# Designing a minibinder for a Streptomyces PASTA domain protein

The target is a PASTA domain-containing protein from an unclassified Streptomyces, and the sequence used here may be just one domain of it.

Target sequence: MAFMKETADSGKGFSLKDATTLGRYIYPGAADGYVVCFEKEVPDLEAVDLYAVPDKENCPARLGGKAPAPRVPDLNGKQVEQSLVEVLVTGYNPKRVKVVEAGDPNRVIEPKPAAKWRVCAQKPRAGTVFDASDELRLQAAKKCP

Starting minibinder, 63 residues: MVDEIIEEIKELKEEGRDDLAMFAFLKFIEENIDDEEIMEKFGKELKEYLPDFYKIFAAIYLR

Folding the sequences together gives this model.
Amino acid sequence: MAFMKETADSGKGFSLKDATTLGRYIYPGAADGYVVCFEKEVPDLEAVDLYAVPDKENCPARLGGKAPAPRVPDLNGKQVEQSLVEVLVTGYNPKRVKVVEAGDPNRVIEPKPAAKWRVCAQKPRAGTVFDASDELRLQAAKKCP
Amino acid sequence: MVDEIIEEIKELKEEGRDDLAMFAFLKFIEENIDDEEIMEKFGKELKEYLPDFYKIFAAIYLR
Repeated sequence: MAFMKETADSGKGFSLKDATTLGRYIYPGAADGYVVCFEKEVPDLEAVDLYAVPDKENCPARLGGKAPAPRVPDLNGKQVEQSLVEVLVTGYNPKRVKVVEAGDPNRVIEPKPAAKWRVCAQKPRAGTVFDASDELRLQAAKKCP
Repeated sequence: MVDEIIEEIKELKEEGRDDLAMFAFLKFIEENIDDEEIMEKFGKELKEYLPDFYKIFAAIYLR
């Protein structure tokens, strides 16, 4: 995104935030897929907060306007590594994404050793209305039962 | 802690697992974003060892 690069080059800091009430995480790896709707200067930090939506959506009429919530994607059968990208693009904050061992849903495992494992189940289920406050849990195994 | 995540990201990049490297990087930021000491050290090491990630870090944190 040329605007983000130009802003960084000007010596001002910036952050990317959801322009809507959805509270979505804005994934920097897909920054070209967003449209900036509003800017808010942060004078104490010489910084700019940028409020954006996905480029296929319309900007709300005002900062913090409502938008239709997306649906939780179907991750069943996909590799954990691919699934992590999809959930970030959906708007989940990475700190709320957990990978757990299938058959032991209380055992959280780190994504690196499980990266090639397959997602066997997810919570929330595919098609659930997105809520940014939800924890997303992926049950994974080398081979799903 | 900062040294460990830097090594993890470097290893993932060397293995060609760019998506997992990015996830680990972003998760570390979000988990520690309120700790100025950790974030400052992270930024310095990113600038030295992972300059492409430093550009993203600067865009997110150094405002």

The site spans helices, strands and loops. The target offers nonpolar surface at L84, L88, P94 and V97, rings at F14, Y25, Y27 and P28, and charges at E81 and K112. The binder faces it mainly with helix 2, supported by helices 1 and 4.

All structures and outcomes below are computed predictions, not laboratory measurements.

## Trial 1: R63F

With R63F, the design scores below the start. The binder's last residue, R63, lies against target G13, F14 and S15 and forms a salt bridge with D49, despite the target's positive K17 nearby. Phenylalanine cannot make that bridge, which may explain the loss, but the variant's placement is too uncertain to confirm it.

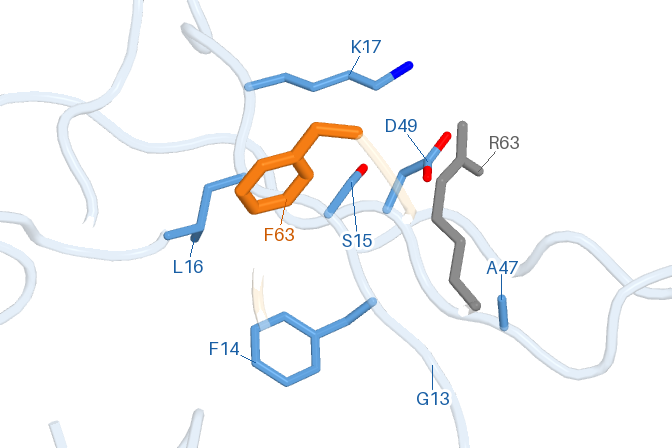
R63F laid onto the earlier pose, with the old side chain gray, the new one orange and target residues, including F14, K17 and D49, blue. Each close-up shows one of several predicted models, with close polar atoms joined by dashes; some don't hold up in repeat predictions, and the text doesn't count them.

## Trial 2: R63V

R63V comes out behind in the prediction. Valine is short and uncharged, so it probably gives up both arginine's reach along target G13 to S15 and its attraction to D49. No reliable binding arrangement emerges.

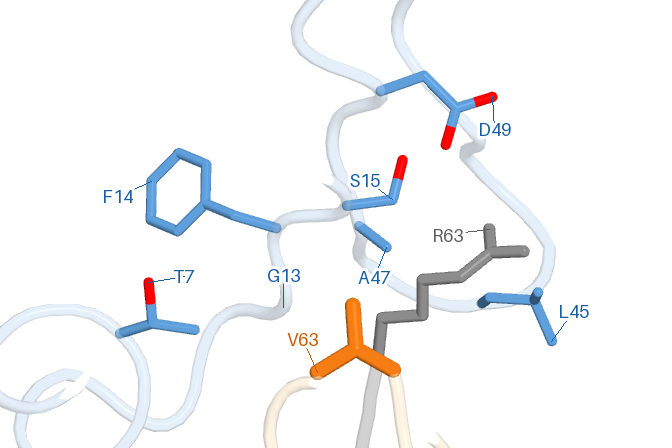
R63V near target G13, F14, S15 and D49.

## Trial 3: L20K and R63K

Together, L20K and R63K score far below the start. Binder L20, on helix 2, rests against target E81, P111 and K112, so a lysine there could repel K112. Lysine at position 63 keeps the charge but changes the hydrogen-bonding geometry. The binder cannot be placed with confidence, and neither swap can be blamed separately.

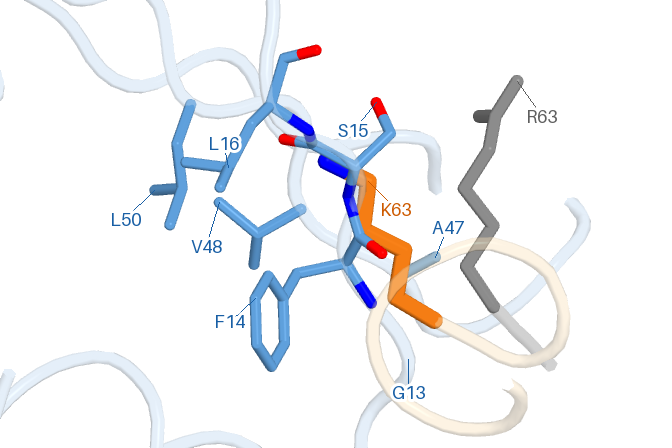
R63K laid onto the earlier pose, near target G13, F14 and S15.

## Trial 4: L26I and K27R

The modelled interface deteriorates with L26I and K27R. On helix 2, binder L26 nestles against target Y25, Y27 and P28, while binder K27 meets target P94. Both swaps conserve chemical character, which suggests a problem of shape, although the new contacts are too uncertain to read.

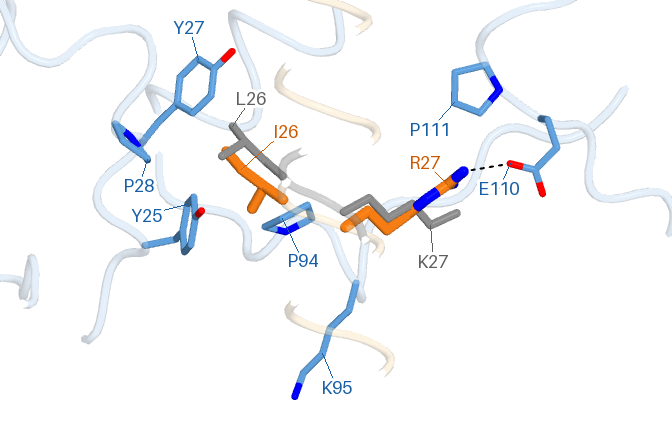
L26I and K27R with target Y25, Y27, P28 and P94.

## Trial 5: F23V

F23V comes out far behind in the prediction, with no dependable pose. Binder F23 reaches from helix 2 into a nonpolar patch of target L84, L88, P94, V97 and P111. Valine is hydrophobic too, but probably too small to span the surface that the ring covers.

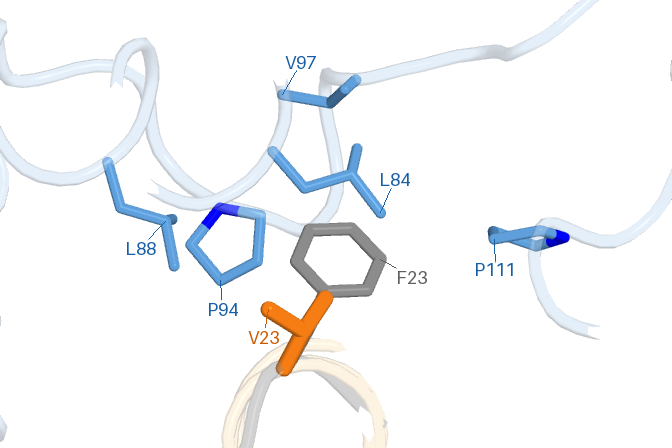
F23V laid onto the earlier pose, among target L84, L88, P94, V97 and P111.

## Trial 6: L26I

On its own, L26I scores far below the start. Isoleucine branches closer to the backbone than leucine and may fit poorly against target Y25, Y27 and P28. The loss is greater than in trial 4, so K27R may have offset some of it there, but neither variant gives a pose firm enough to show how.

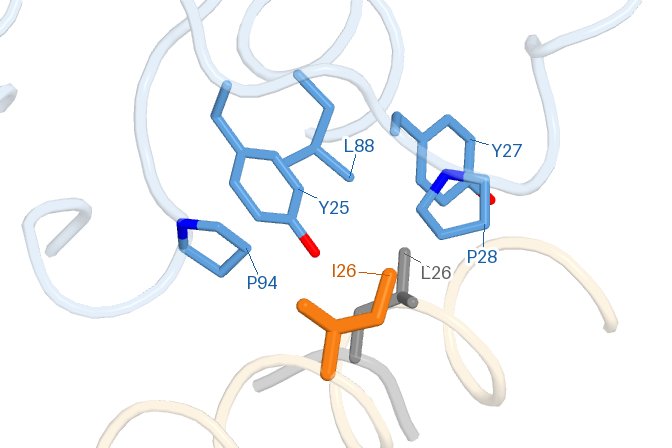
L26I beside target Y25, Y27 and P28.

## Trial 7: E11D and L20F

When E11D and L20F are combined, the modelled interface deteriorates. Binder E11, on helix 1, forms a salt bridge with target K112, which the shorter aspartate might struggle to reach. Phenylalanine at position 20 might crowd target E81, P111 and K112. The pose is uncertain, and either swap could be responsible.

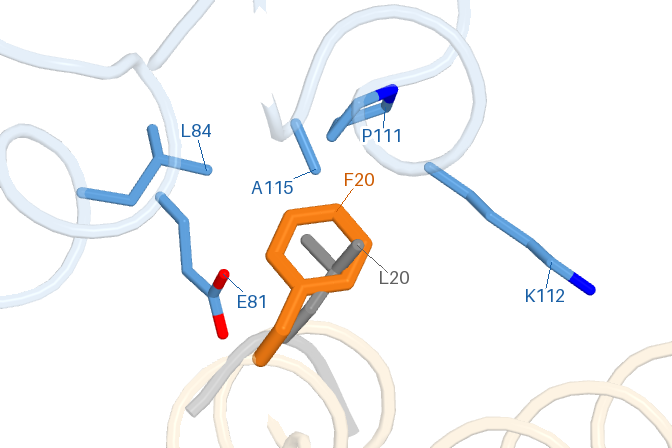
L20F with target E81, P111, K112 and A115.

## Trial 8: R17H and D18I

With R17H and D18I, the modelled interface improves. Binder R17, in the loop before helix 2, only grazes the target, and D18 has no lasting contact. Now H17 hydrogen-bonds to target E81 and lies against E81 and A115, while binder I18 and D19 gain backbone hydrogen bonds to E81. Elsewhere, binder I56 leaves target P28 and binder R63 leaves target S15.

The start of a helix exposes backbone NH groups that suit a carboxylate, and removing D18's negative charge may let target E81 approach them. The credit cannot be divided between the swaps. Both are carried forward in the best design so far.

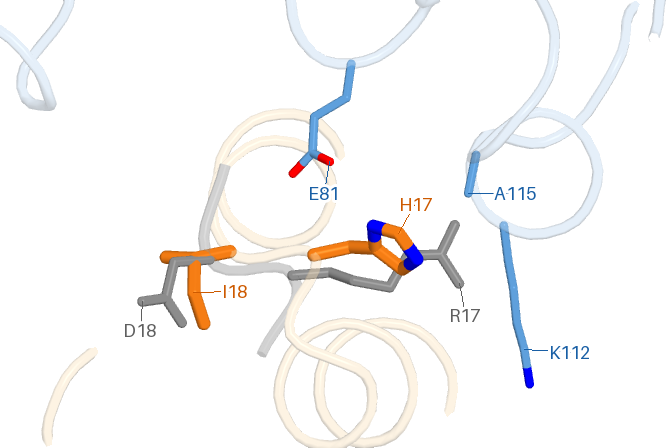
R17H and D18I near target E81, K112 and A115.

## Trial 9: E30W and Y61A

The pair E30W and Y61A scores below the best design so far. On helix 2, W30 touches target Y25, N93, P94 and K95 as E30 does, but lacks its hydrogen bond to N93. On helix 4, Y61A removes a faint contact with target Y25, and binder A59 loses its backbone hydrogen bond with target F14. The missing bonds plausibly outweigh a new contact between binder L26 and target P94, though neither swap is isolated.

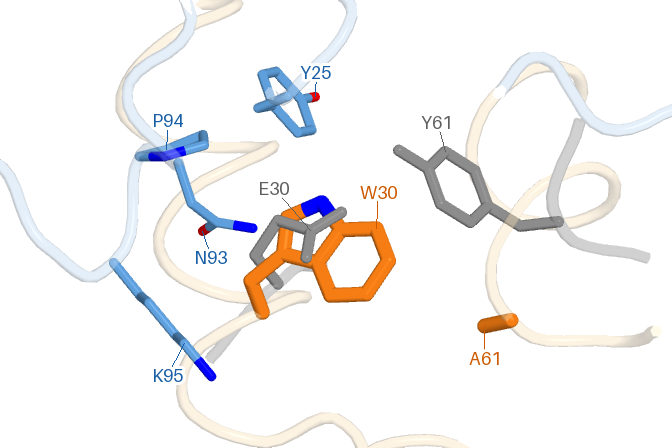
E30W and Y61A with target Y25, N93, P94 and K95.

## Trial 10: E11D

E11D alone comes out about level in the prediction and is not kept. The salt bridge to target K112 dwindles to a glancing touch, while binder L20 picks up target P111. That bridge therefore seems dispensable here. This points toward L20F as the problem in trial 7, although that trial begins from a different design.

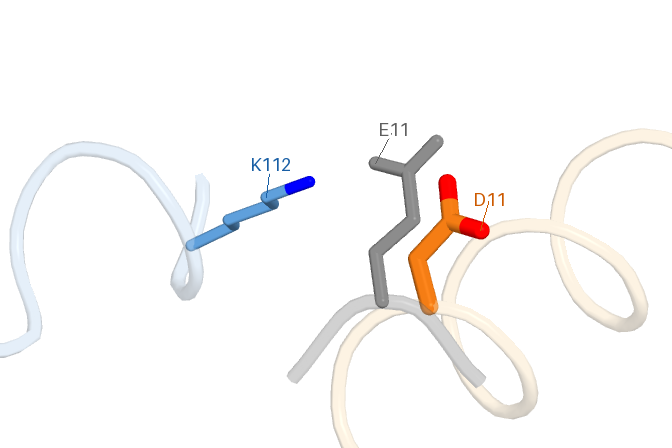
E11D beside target K112.

## Trial 11: A59Q

A59Q comes out ahead in the prediction. This helix 4 position keeps its backbone-to-backbone hydrogen bond with target F14, and the longer glutamine also reaches target A8. Binder I60 gains contact with target F14, and binder L20 with target P111. The benefit probably comes from extra packing around an intact backbone bond. Q59 joins H17 and I18 in the best design so far.

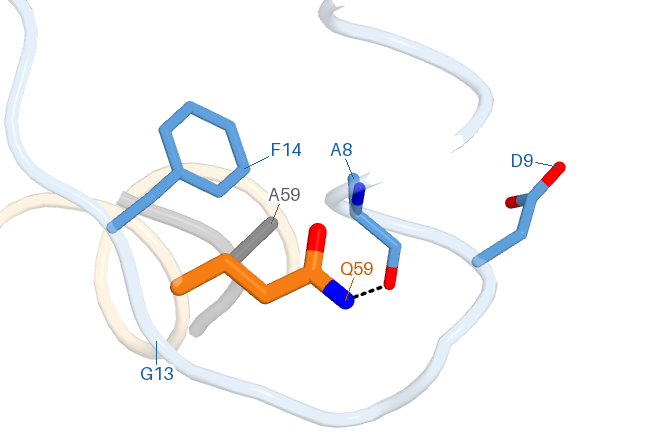
A59Q with target A8, D9, G13 and F14.

## Trial 12: K27L

After K27L, the modelled interface deteriorates. In the best design so far, binder K27 hydrogen-bonds to the backbone of target P94 and V97. Leucine touches target P94 and K95 but has no amino group to offer backbone carbonyls, a likely reason for the loss. Binder E8 and L12 also slip off target P111, and binder E31 off target K95, while Q59 and R63 gain some packing.

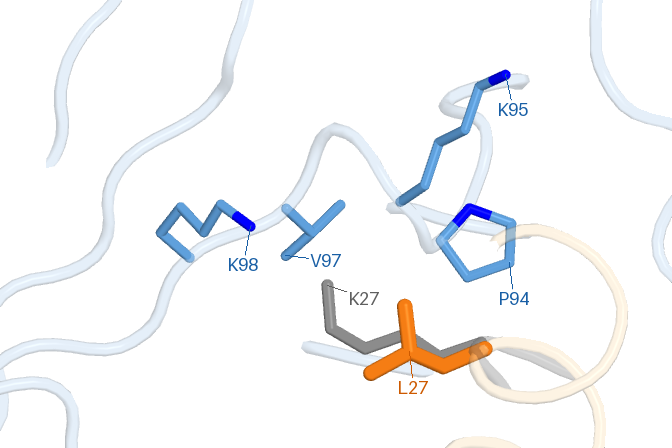
K27L near target P94, K95, V97 and K98.

## Trial 13: D19Y

D19Y scores below the best design so far. Near the start of helix 2, tyrosine keeps aspartate's backbone hydrogen bond to target E81 and its contacts with E81 and V85. It even removes a close pairing of negative charges, so the local contacts do not explain the result. The cost may lie farther away, where binder E8 and L12 lose target P111 and binder I60 loses target F14.

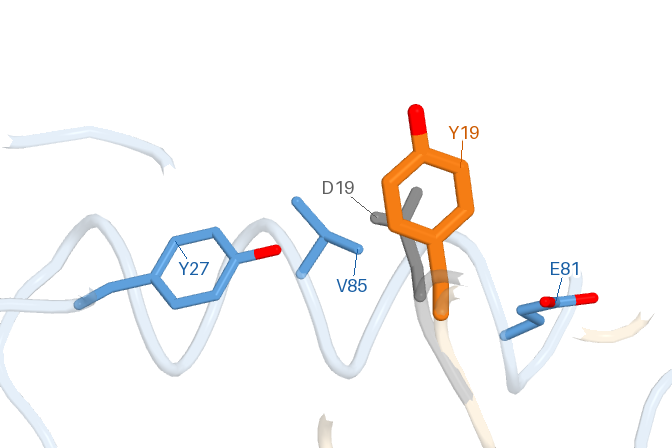
D19Y with target Y27, E81 and V85.

## Trial 14: I60V

I60V leaves the predicted standing essentially unchanged. On helix 4, isoleucine touches target F14 and P28, whereas valine touches F14 and L16. Binder E8 also loses target P111. One nonpolar contact appears to stand in for another, and I60 is retained.

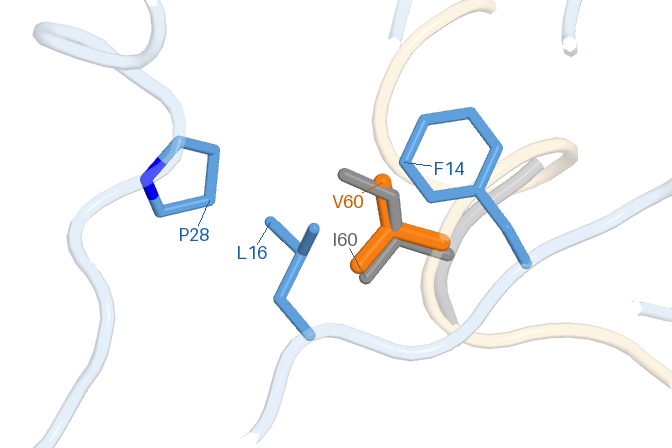
I60V among target F14, L16 and P28.

## Trial 15: E11D and R63F

Combining E11D with R63F puts the design behind in the prediction. This time D11 keeps the salt bridge with target K112. Binder R63 now rests on target L45, and phenylalanine loses that contact, only brushing target G13. Trials 1 and 10 make R63F the likelier cause. Since R63 has no bridge to target D49 in this design, that bridge cannot be arginine's whole advantage.

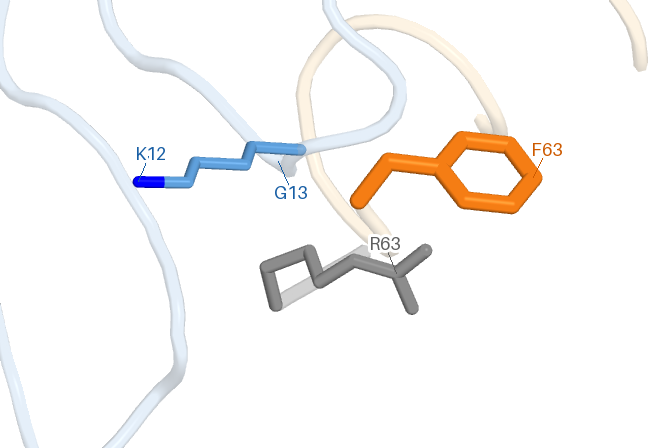
R63F near target K12 and G13, with the old binder laid onto the new pose.

## Trial 16: F23L

With F23L, the modelled interface deteriorates sharply. Leucine still meets target L84, L88 and P94 but no longer reaches V97. Binder K27 loses its hydrogen bond to target P94, while binder E8 and H17 lose target P111 and A115, respectively. As with valine, a smaller aliphatic side chain seems unable to replace the broad ring, which may also help seat the rest of the binder.

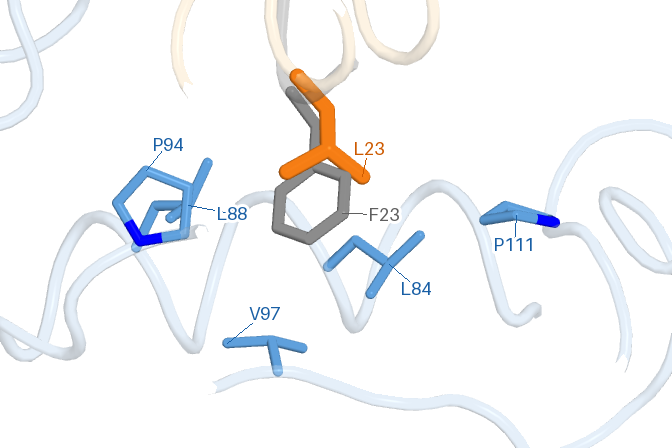
F23L among target L84, L88, P94, V97 and P111.

## The final design and what the target wants

The overall best is the design from trial 11, carrying R17H, D18I and A59Q. It scores far above the start, and its interface is predicted with confidence.

Final sequence: MVDEIIEEIKELKEEGHIDLAMFAFLKFIEENIDDEEIMEKFGKELKEYLPDFYKIFAQIYLR

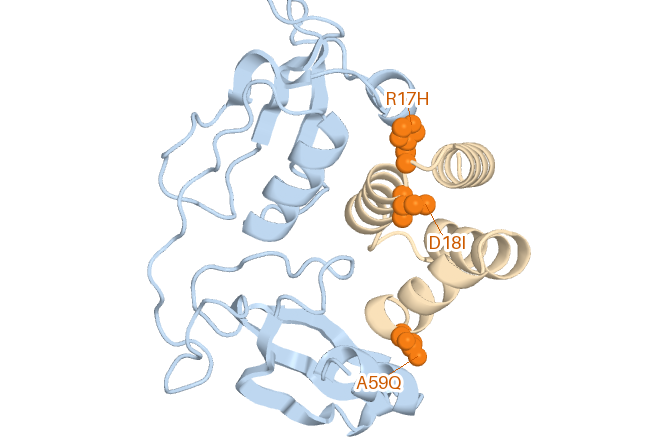
The final complex, with the target pale blue, the binder pale orange and the side chains changed by R17H, D18I and A59Q as orange spheres.

The predictions favor an interface built on binder helix 2. Its centre is a large aromatic, F23, against target L84, L88, P94 and V97, with L26 against target Y25, Y27 and P28. Beside them, hydrogen-bonding side chains are preferred: K27 for the target backbone at P94 and V97, and probably E30 for target N93.

At the edges, the predictions favor H17 with I18, where the start of helix 2 meets target E81, and Q59 beside target A8 and F14. They also support keeping D19, R63 and, on evidence from paired swaps only, L20. Aspartate at position 11 and valine at position 60 are tolerated without benefit.

The swaps to avoid are those that shrink F23, move the branch of L26, or put leucine at 27, tyrosine at 19, or phenylalanine or valine at 63. At the centre of this modelled interface, even conservative swaps are costly.